Side-chain edits at the interface of an antibody Fv and a BAR domain-containing protein

The target is a BAR domain-containing protein from a Deltaproteobacteria bacterium: MSERMKMLKEVAICADKFPKKTESLGGIATEAFGNKHKAQIKSLENIANTALKVSDVLDYIKRQTGKSEQDKRWKSKQLGERLLNEIREHLKKDRDTVCKRLNITAEENHLEVYLLLIREFVRQVVIHYEYEISKL

The starting binder is an antibody Fv: VH: EVKLVESGGGLVKPGGSLKLSCTASGIKNKYSRSSWVRQIPEKRLEWVASIHDDIDTYYPDSVKGRFTISRDNVRNILYLQMSSLRSEDTALYYCARRYLLLYWGQGTLVTVSS VL: DIVMTQAAFSNPVTLGTSASISCRSTKSDDSDDSDDDLYWYLQKPGQSPQLLIYQASSRASGVPDRFSSSGSGTDFTLRISRVEAEDVGVYYCAQKEDFPTTFGGGTKLEIK

Structure prediction before any mutation:
Amino acid sequence: MSERMKMLKEVAICADKFPKKTESLGGIATEAFGNKHKAQIKSLENIANTALKVSDVLDYIKRQTGKSEQDKRWKSKQLGERLLNEIREHLKKDRDTVCKRLNITAEENHLEVYLLLIREFVRQVVIHYEYEISKL
Amino acid sequence: EVKLVESGGGLVKPGGSLKLSCTASGIKNKYSRSSWVRQIPEKRLEWVASIHDDIDTYYPDSVKGRFTISRDNVRNILYLQMSSLRSEDTALYYCARRYLLLYWGQGTLVTVSS
Amino acid sequence: DIVMTQAAFSNPVTLGTSASISCRSTKSDDSDDSDDDLYWYLQKPGQSPQLLIYQASSRASGVPDRFSSSGSGTDFTLRISRVEAEDVGVYYCAQKEDFPTTFGGGTKLEIK
């Protein structure tokens, strides 16, 4: 099994444990955005898929959460802050666990694992959001 | 088909306690918002508790400190522990699931009377 | 502290005509997205409440397009065109911002 395939396998194992949090956040996103404002969560998915830096994703969430009187949807049920906390705290810990198991020490490979985890986490949040909207 | 069934209602004296349960089938999102809403006889709906993510619980002032919402996500059961019950707590108690209170049970009656 | 005010009864309507049900909110802070918190529920006789309208104007799944809602700020109206016998029941508005959820007192739709 290639080193990349081992990395992808370990990321998938972590991602199997996401549903508790991603179901909750997807539901919060449903309440925040409804059907009218789905573009905002879809933009997060697009940024996660194309980001080369973790800061690209974090900065998008911070920017959306920091909007003031015109759009408070990212503040609903602390959606923005919950997403930031998951990425900064829990996915970072998952990254460290994967890297330790695979004896990954290079910073560029730590970043790749982290981005893979973030992409999978955001993908699941969006899937749950879309599923919940489909029920409305 | 989503089905919610409340149980545990009954007659209780003021100051007493009661624990309500709500079983759910046909719903996959176990970690989403779950709520209790009561209907005071004849008309009024009043939200009484919500839980998100197992740890985020919310209550109106009318029941805060007396009611506790919890859930067992493995068994898909929602609970409402009620204590220090008062006559004004007499109502039909519904569980409701998903965001926007999309699914409702048929309710379980709680009567608080001397 | 939000109060949702509804009249207890609608004006009675003839089947096939239109009905309007009003809801007034005392929402304390103005926000461009305050309308996103307004919902309508119907409780038919002997049944649990069911969601009709969310985010002030979006119909829930399975709700006919003869149901519509309009309004903004503090005043909202549910309109029912071509009222049918199965539309009988009590209509509740509710405002759901980050807790609490507050329900109006309900408006009973009456048929002549």
């Amino acid at each position: 099994m290639s080193e990349r395939m081992k990395m992808l396998k370990e990321v998938a194992i972590c991602a199997d444990k996401f549903p508790k949090k991603t179901e909750s956040l997807g539901g919060i996103a449903t309440e925040a955005f409804g059907n009218k404002h789905k573009a905002q969560i879809k933009s997060l998915e697009n940024i996660a898929n194309t980001a080369l830096k973790v800061s690209d994703v974090l900065d998008y969430i911070k920017r959306q959460t920091g909007k003031s009187e015109q759009d408070k949807r990212w503040k609903s049920k602390q959606l923005g802050e919950r997403l930031l906390n998951e990425i900064r705290e829990h996915l970072k810990k998952d990254r460290d666990t994967v890297c330790k198991r695979l004896n990954i020490t290079a910073e560029e490979n730590h970043l790749e694992v982290y981005l893979l985890l973030i992409r999978e986490f955001v993908r699941q949040v969006v899937i749950h959001y879309e599923y919940e909207i489909s029920k409305l | 088909e989503v089905k919610l069934v409340e149980s545990g209602g009954g007659l209780v004296k003021p100051g007493g306690s009661l624990k309500l349960s709500c079983t759910a089938s046909g719903i996959k999102n176990k970690y989403s918002r779950s709520s209790w809403v009561r209907q005071i006889p004849e008309k009024r709906l009043e939200w009484v508790a919500s839980i998100h993510d197992d740890i985020d619980t919310y209550y109106p002032d009318s029941v805060k400190g007396r009611f506790t919402i919890s859930r067992d996500n493995v068994r898909n059961i929602l609970y409402l522990q009620m204590s220090s019950l008062r006559s004004e707590d007499t109502a039909l108690y519904y569980c409701a699931r998903r965001y926007l209170l999309l699914y409702w049970g048929q309710g379980t009656l709680v009567t608080v009377s001397s | 502290d939000i109060v949702m005010t509804q009249a207890a009864f609608s004006n009675p309507v003839t089947l096939g005509t239109s009905a309007s049900i009003s809801c007034r909110s005392t929402k304390s802070d103005d926000s461009d997205d305050s309308d996103d918190d307004l919902y309508w529920y119907l409780q038919k006789p002997g049944q649990s409440p069911q969601l009709l309208i969310y985010q002030a104007s979006s119909r829930a799944s399975g709700v006919p397009d003869r149901f519509s809602s309009s309004g903004s700020g503090t005043d909202f109206t549910l309109r029912i065109s071509r009222v049918e016998a199965e539309d009988v029941g009590v209509y509740y508005c509710a405002q759901k911002e980050d807790f609490p959820t507050t329900f109006g007192g309900g408006t009973k739709l009456e048929i002549k």

The site is largely helical and mixes acidic residues (E23, E31, E132) with basic ones (K20, K72, R73, K77, R82) and nonpolar ones (A32, L136). Target residues carry no prefix, while H: and L: mark the binder's heavy and light chains, each numbered sequentially. All structures and changes in binding described here are computed, not measured.

Round 1 edits Y to H at position H:31, L to Y at H:102, D to N at L:32 and A to Y at L:60. Predicted affinity is lower than for the starting design, which remains the baseline. Neither design is placed reliably on the target, so contacts offer no explanation.

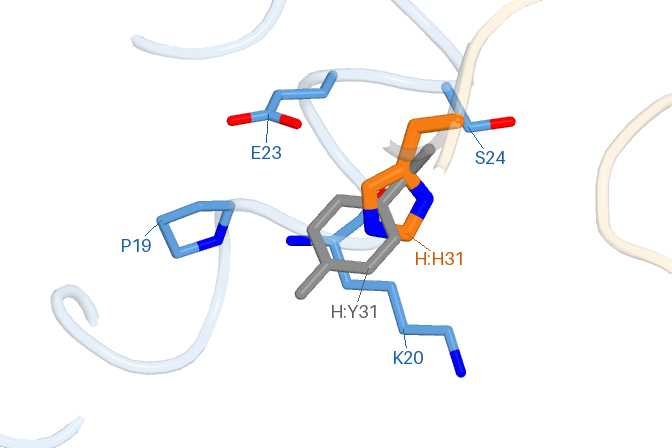
Y to H at H:31 near target K20 and E23, with the old side chain gray, the new one orange and target residues blue. Each close-up shows one of several predicted models, with close polar atoms joined by dashes; some don't hold up in repeat predictions, and the text doesn't count them.

Round 2 combines Y to F at H:99, L to I at H:102, S to K at L:31 and D to I at L:98. The set is computed to be unfavorable, and the binding geometry remains uncertain.

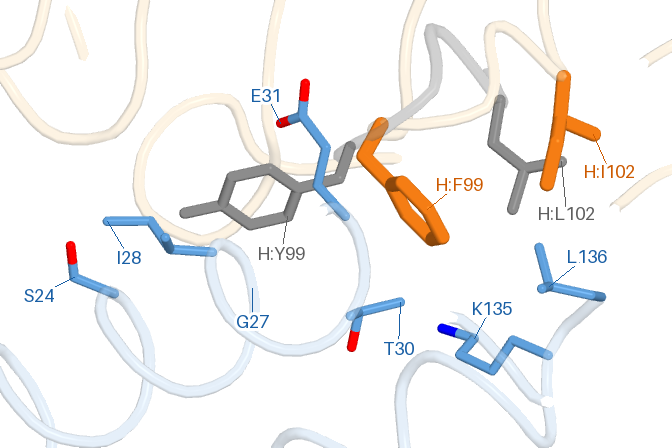
Y to F at H:99 and L to I at H:102, with target G27, E31 and L136.

Round 3 edits Y to W at framework position L:54 and A to P at L:60, giving a poorer predicted binder. Again there are no dependable contacts to interpret.

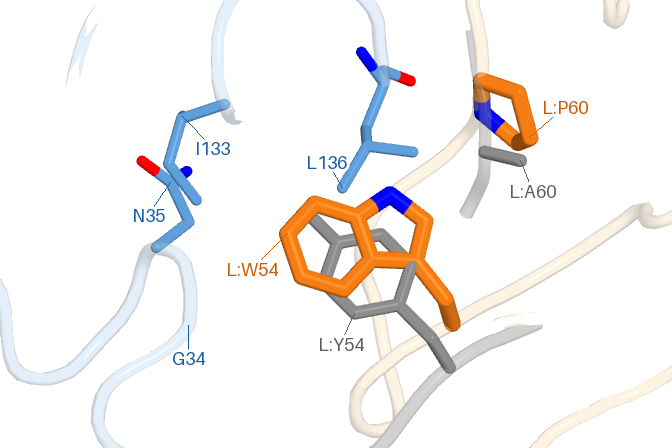
Y to W at L:54 and A to P at L:60, with target G34 and L136.

Round 4 pairs D to E at H:54 with F to W at L:99. This design is predicted to bind more tightly and becomes the baseline. An interface is now defined, with L:W99 against K77, while H:E54 has no consistent partner. A broad indole plausibly suits the lysine's aliphatic stem, although neither edit is tested alone.

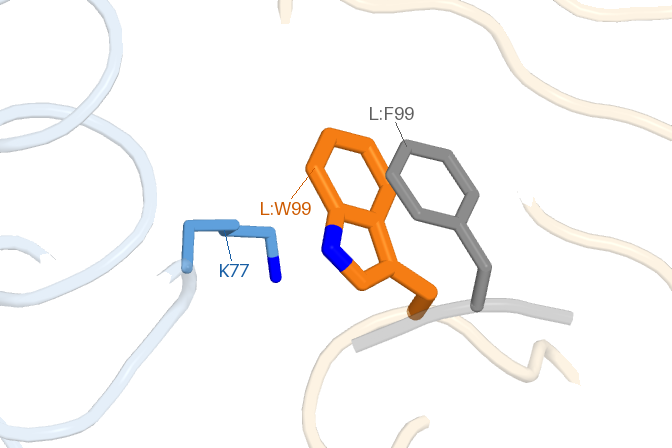
F to W at L:99, with target K77.

Round 5 edits D to F at L:37 and K to S at L:96. Predicted affinity is higher, and both are kept. L:F37 rests against A32, R73 and S76, where the aspartate had no lasting contact. L:K96 formed a salt bridge with E31 but sat near the positive K77; serine instead hydrogen-bonds to K77. Added packing and relieved repulsion may outweigh the lost bridge, though heavy-chain contacts also shift.

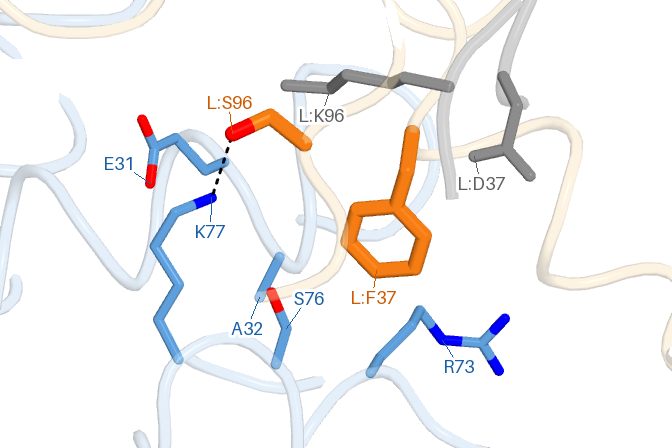
D to F at L:37 and K to S at L:96, with target E31, A32, R73, S76 and K77.

Round 6 edits N to R at H:29 and E to I at L:97. Predicted affinity is essentially unchanged, so the baseline stands. Where asparagine only lay against E23, arginine forms salt bridges with E23 and E132 and reaches H128 and Y131. L:I97 still meets K72 but loses a backbone hydrogen bond to S76. The effects may cancel, or both may be small.

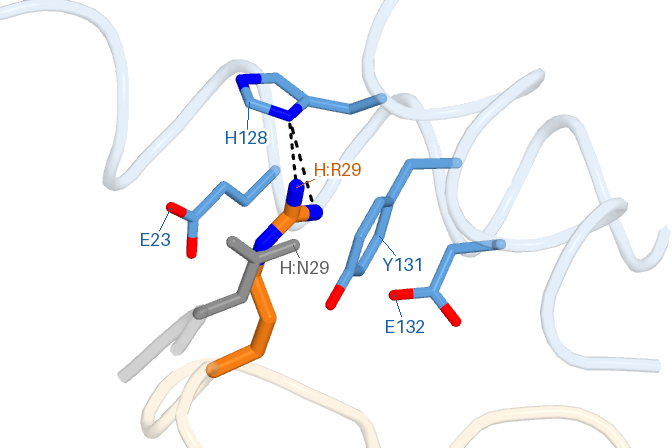
N to R at H:29, with target E23, H128, Y131 and E132.

Round 7 brings R to I at H:33, L to Y at H:100, D to K at L:29 and D to E at L:33. The variant is predicted to bind more weakly and is dropped. H:Y100 adds hydrogen bonds to T30 and E31, but the salt bridges from H:R33 to E31, L:D29 to K72 and L:D33 to R73 disappear. Those losses probably dominate.

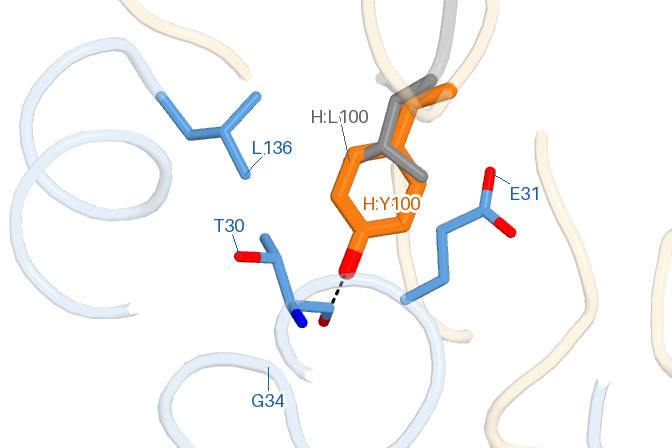
L to Y at H:100, with target T30, E31 and L136.

Round 8, with D to N at H:56 and S to T at L:58, is computed to be unfavorable. The neutral H:N56 hydrogen-bonds to R82 in place of a salt bridge, whereas either residue at L:58 only grazes K36. Losing the charge opposite R82 is the likelier cause.

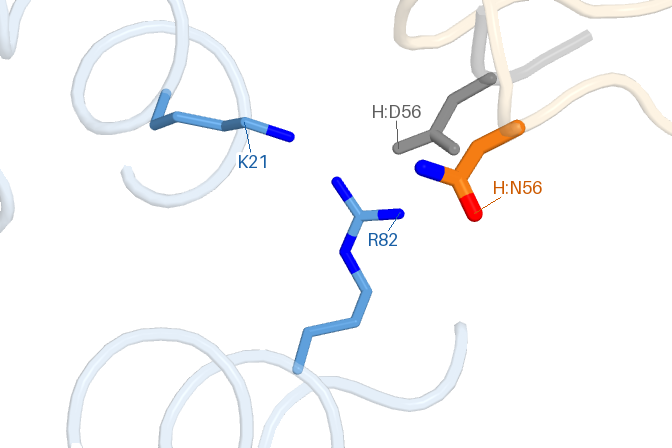
D to N at H:56, with target K21 and R82.

Round 9 edits R to F at H:33 and Y to L at H:103. Predicted affinity is lower than the baseline's. Phenylalanine, like isoleucine earlier, gives up the bridge to E31 without finding another partner, and H:L103 loses a marginal contact with K135. This suggests that a nonpolar group is poorly suited to the charged surface around E31 and K77.

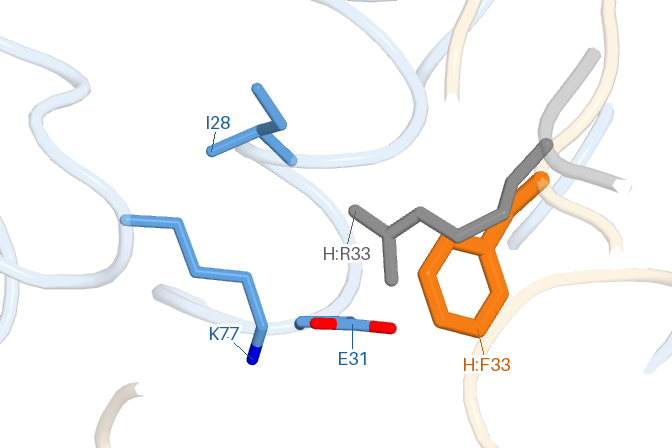
R to F at H:33, with target I28, E31 and K77.

Round 10 pairs D to E at H:56 with D to G at L:32. The result is a better predicted binder and the new baseline. The longer glutamate preserves the bridge to R82, and H:H52 gains a hydrogen bond to S24. L:G32 replaces an unengaged aspartate and just brushes Q70, while neighboring L:D33 no longer crowds the like-charged D71. Either adjustment could account for the gain.

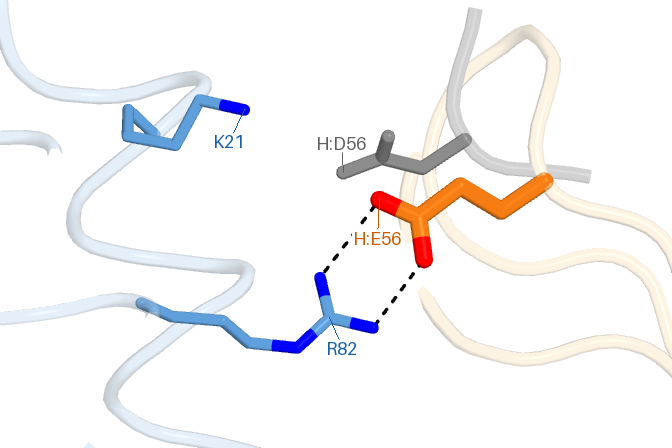
D to E at H:56, with target K21 and R82.

Round 11 edits N to F at H:29, Y to N at H:31, H to T at H:52 and Y to A at H:99. Together they are computed to be unfavorable. H:F29 makes no stable contact, and H:N31 trades K20 for E23. H:T52 keeps S24 but loses I28, and H:A99 keeps G27 and E31 but loses E132. Reduced packing, along with a lost bridge from H:D53 to K21, may outweigh new hydrogen bonds elsewhere.

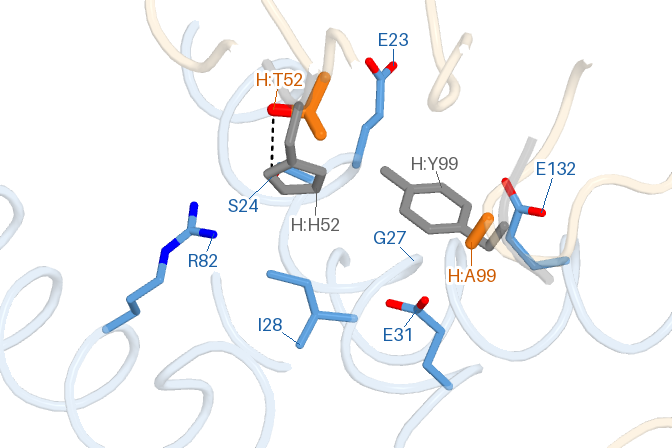
Y to A at H:99 and H to T at H:52, with target S24, G27, I28, E31 and E132.

Round 12 combines Y to R at H:31, E to N at H:54, D to E at L:36 and F to H at L:37. Predicted affinity is much lower. H:R31 puts a positive charge beside K20 just as H:54 loses its acid and its contact with that lysine. L:H37 only skims the surface that phenylalanine covered. L:E36 retains the aspartate's contacts with target H37 and R73, so it seems the least likely cause.

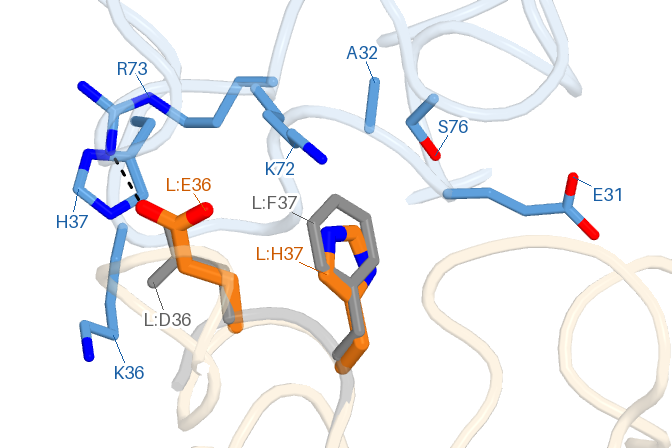
D to E at L:36 and F to H at L:37, with target A32, H37, R73 and S76.

Round 13 edits Y to G at H:99, S to N at L:31, S to R at L:96 and W to Y at L:99. This design is predicted to bind far more weakly. Glycine forfeits nearly all the tyrosine's packing against G27, E31 and E132, and may loosen the loop. L:R96 bridges to E31 but loses the serine's side-chain hydrogen bond to K77. L:Y99 stays against K77 and L:N31 meets Q70, so these two appear less disruptive.

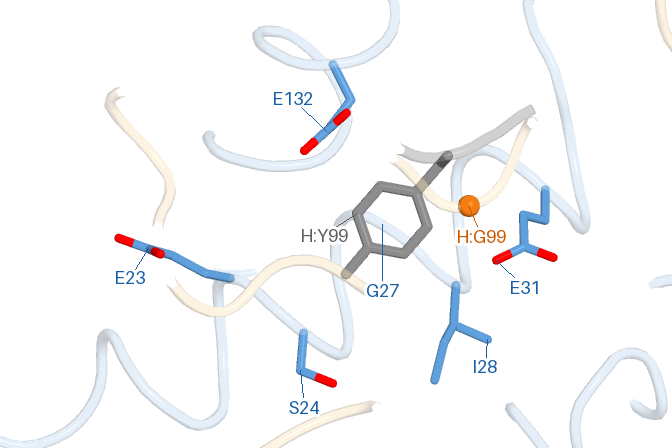
Y to G at H:99, with target G27, E31 and E132.

Round 14 brings S to Y at H:32, R to E at H:33, Y to N at H:99 and A to V at L:60. The set is computed to be favorable and is kept. Unlike the serine, H:Y32 reaches E23 and E132 and hydrogen-bonds to H128. H:N99 gives up E132 but stays against G27 and E31, adding a hydrogen bond to the latter. The charge reversal at H:33 swaps partners, bridging to K77 while facing a like charge at E31. L:V60, like alanine, scarcely reaches L136. The new contacts presumably offset those that H:H52 loses, but no single edit can be credited.

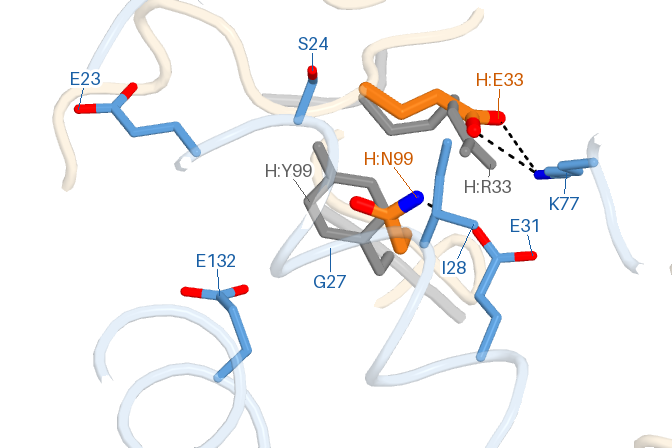
Y to N at H:99 and R to E at H:33, with target G27, E31 and K77.

This design is the best overall, a far better predicted binder than the start, with a confidently modelled interface: VH: EVKLVESGGGLVKPGGSLKLSCTASGIKNKYYESSWVRQIPEKRLEWVASIHDEIETYYPDSVKGRFTISRDNVRNILYLQMSSLRSEDTALYYCARRNLLLYWGQGTLVTVSS VL: DIVMTQAAFSNPVTLGTSASISCRSTKSDDSGDSDDFLYWYLQKPGQSPQLLIYQASSRVSGVPDRFSSSGSGTDFTLRISRVEAEDVGVYYCAQSEDWPTTFGGGTKLEIK

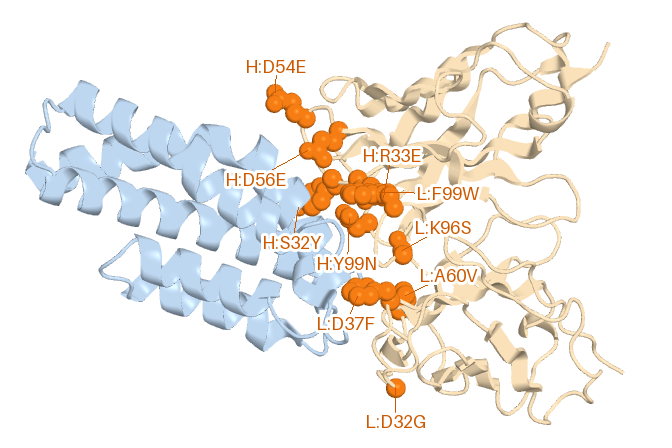
The final complex, with the target pale blue, the binder pale orange and side chains that differ from the start as orange spheres.

The predictions favor acidic side chains opposite the target's basic residues: H:E54 at K20, H:D53 at K21, H:E56 at R82, H:E33 at K77 and L:D33 at R73. They also favor aromatic packing, from H:Y31 and H:Y32 around E23, L:F37 over A32, R73 and S76, and L:W99 along K77. H:R98 pairs with E132, and H:L100 and H:L102 cover L136. Position H:99 appears to need enough side chain to pack or hydrogen-bond around G27 and E31, while L:96 seems best small and polar.

Because every round combines edits, these preferences remain inferences. The predictions argue against a nonpolar residue at H:33, a neutral one at H:56, a positive charge beside K20, histidine at L:37, and glycine or alanine at H:99.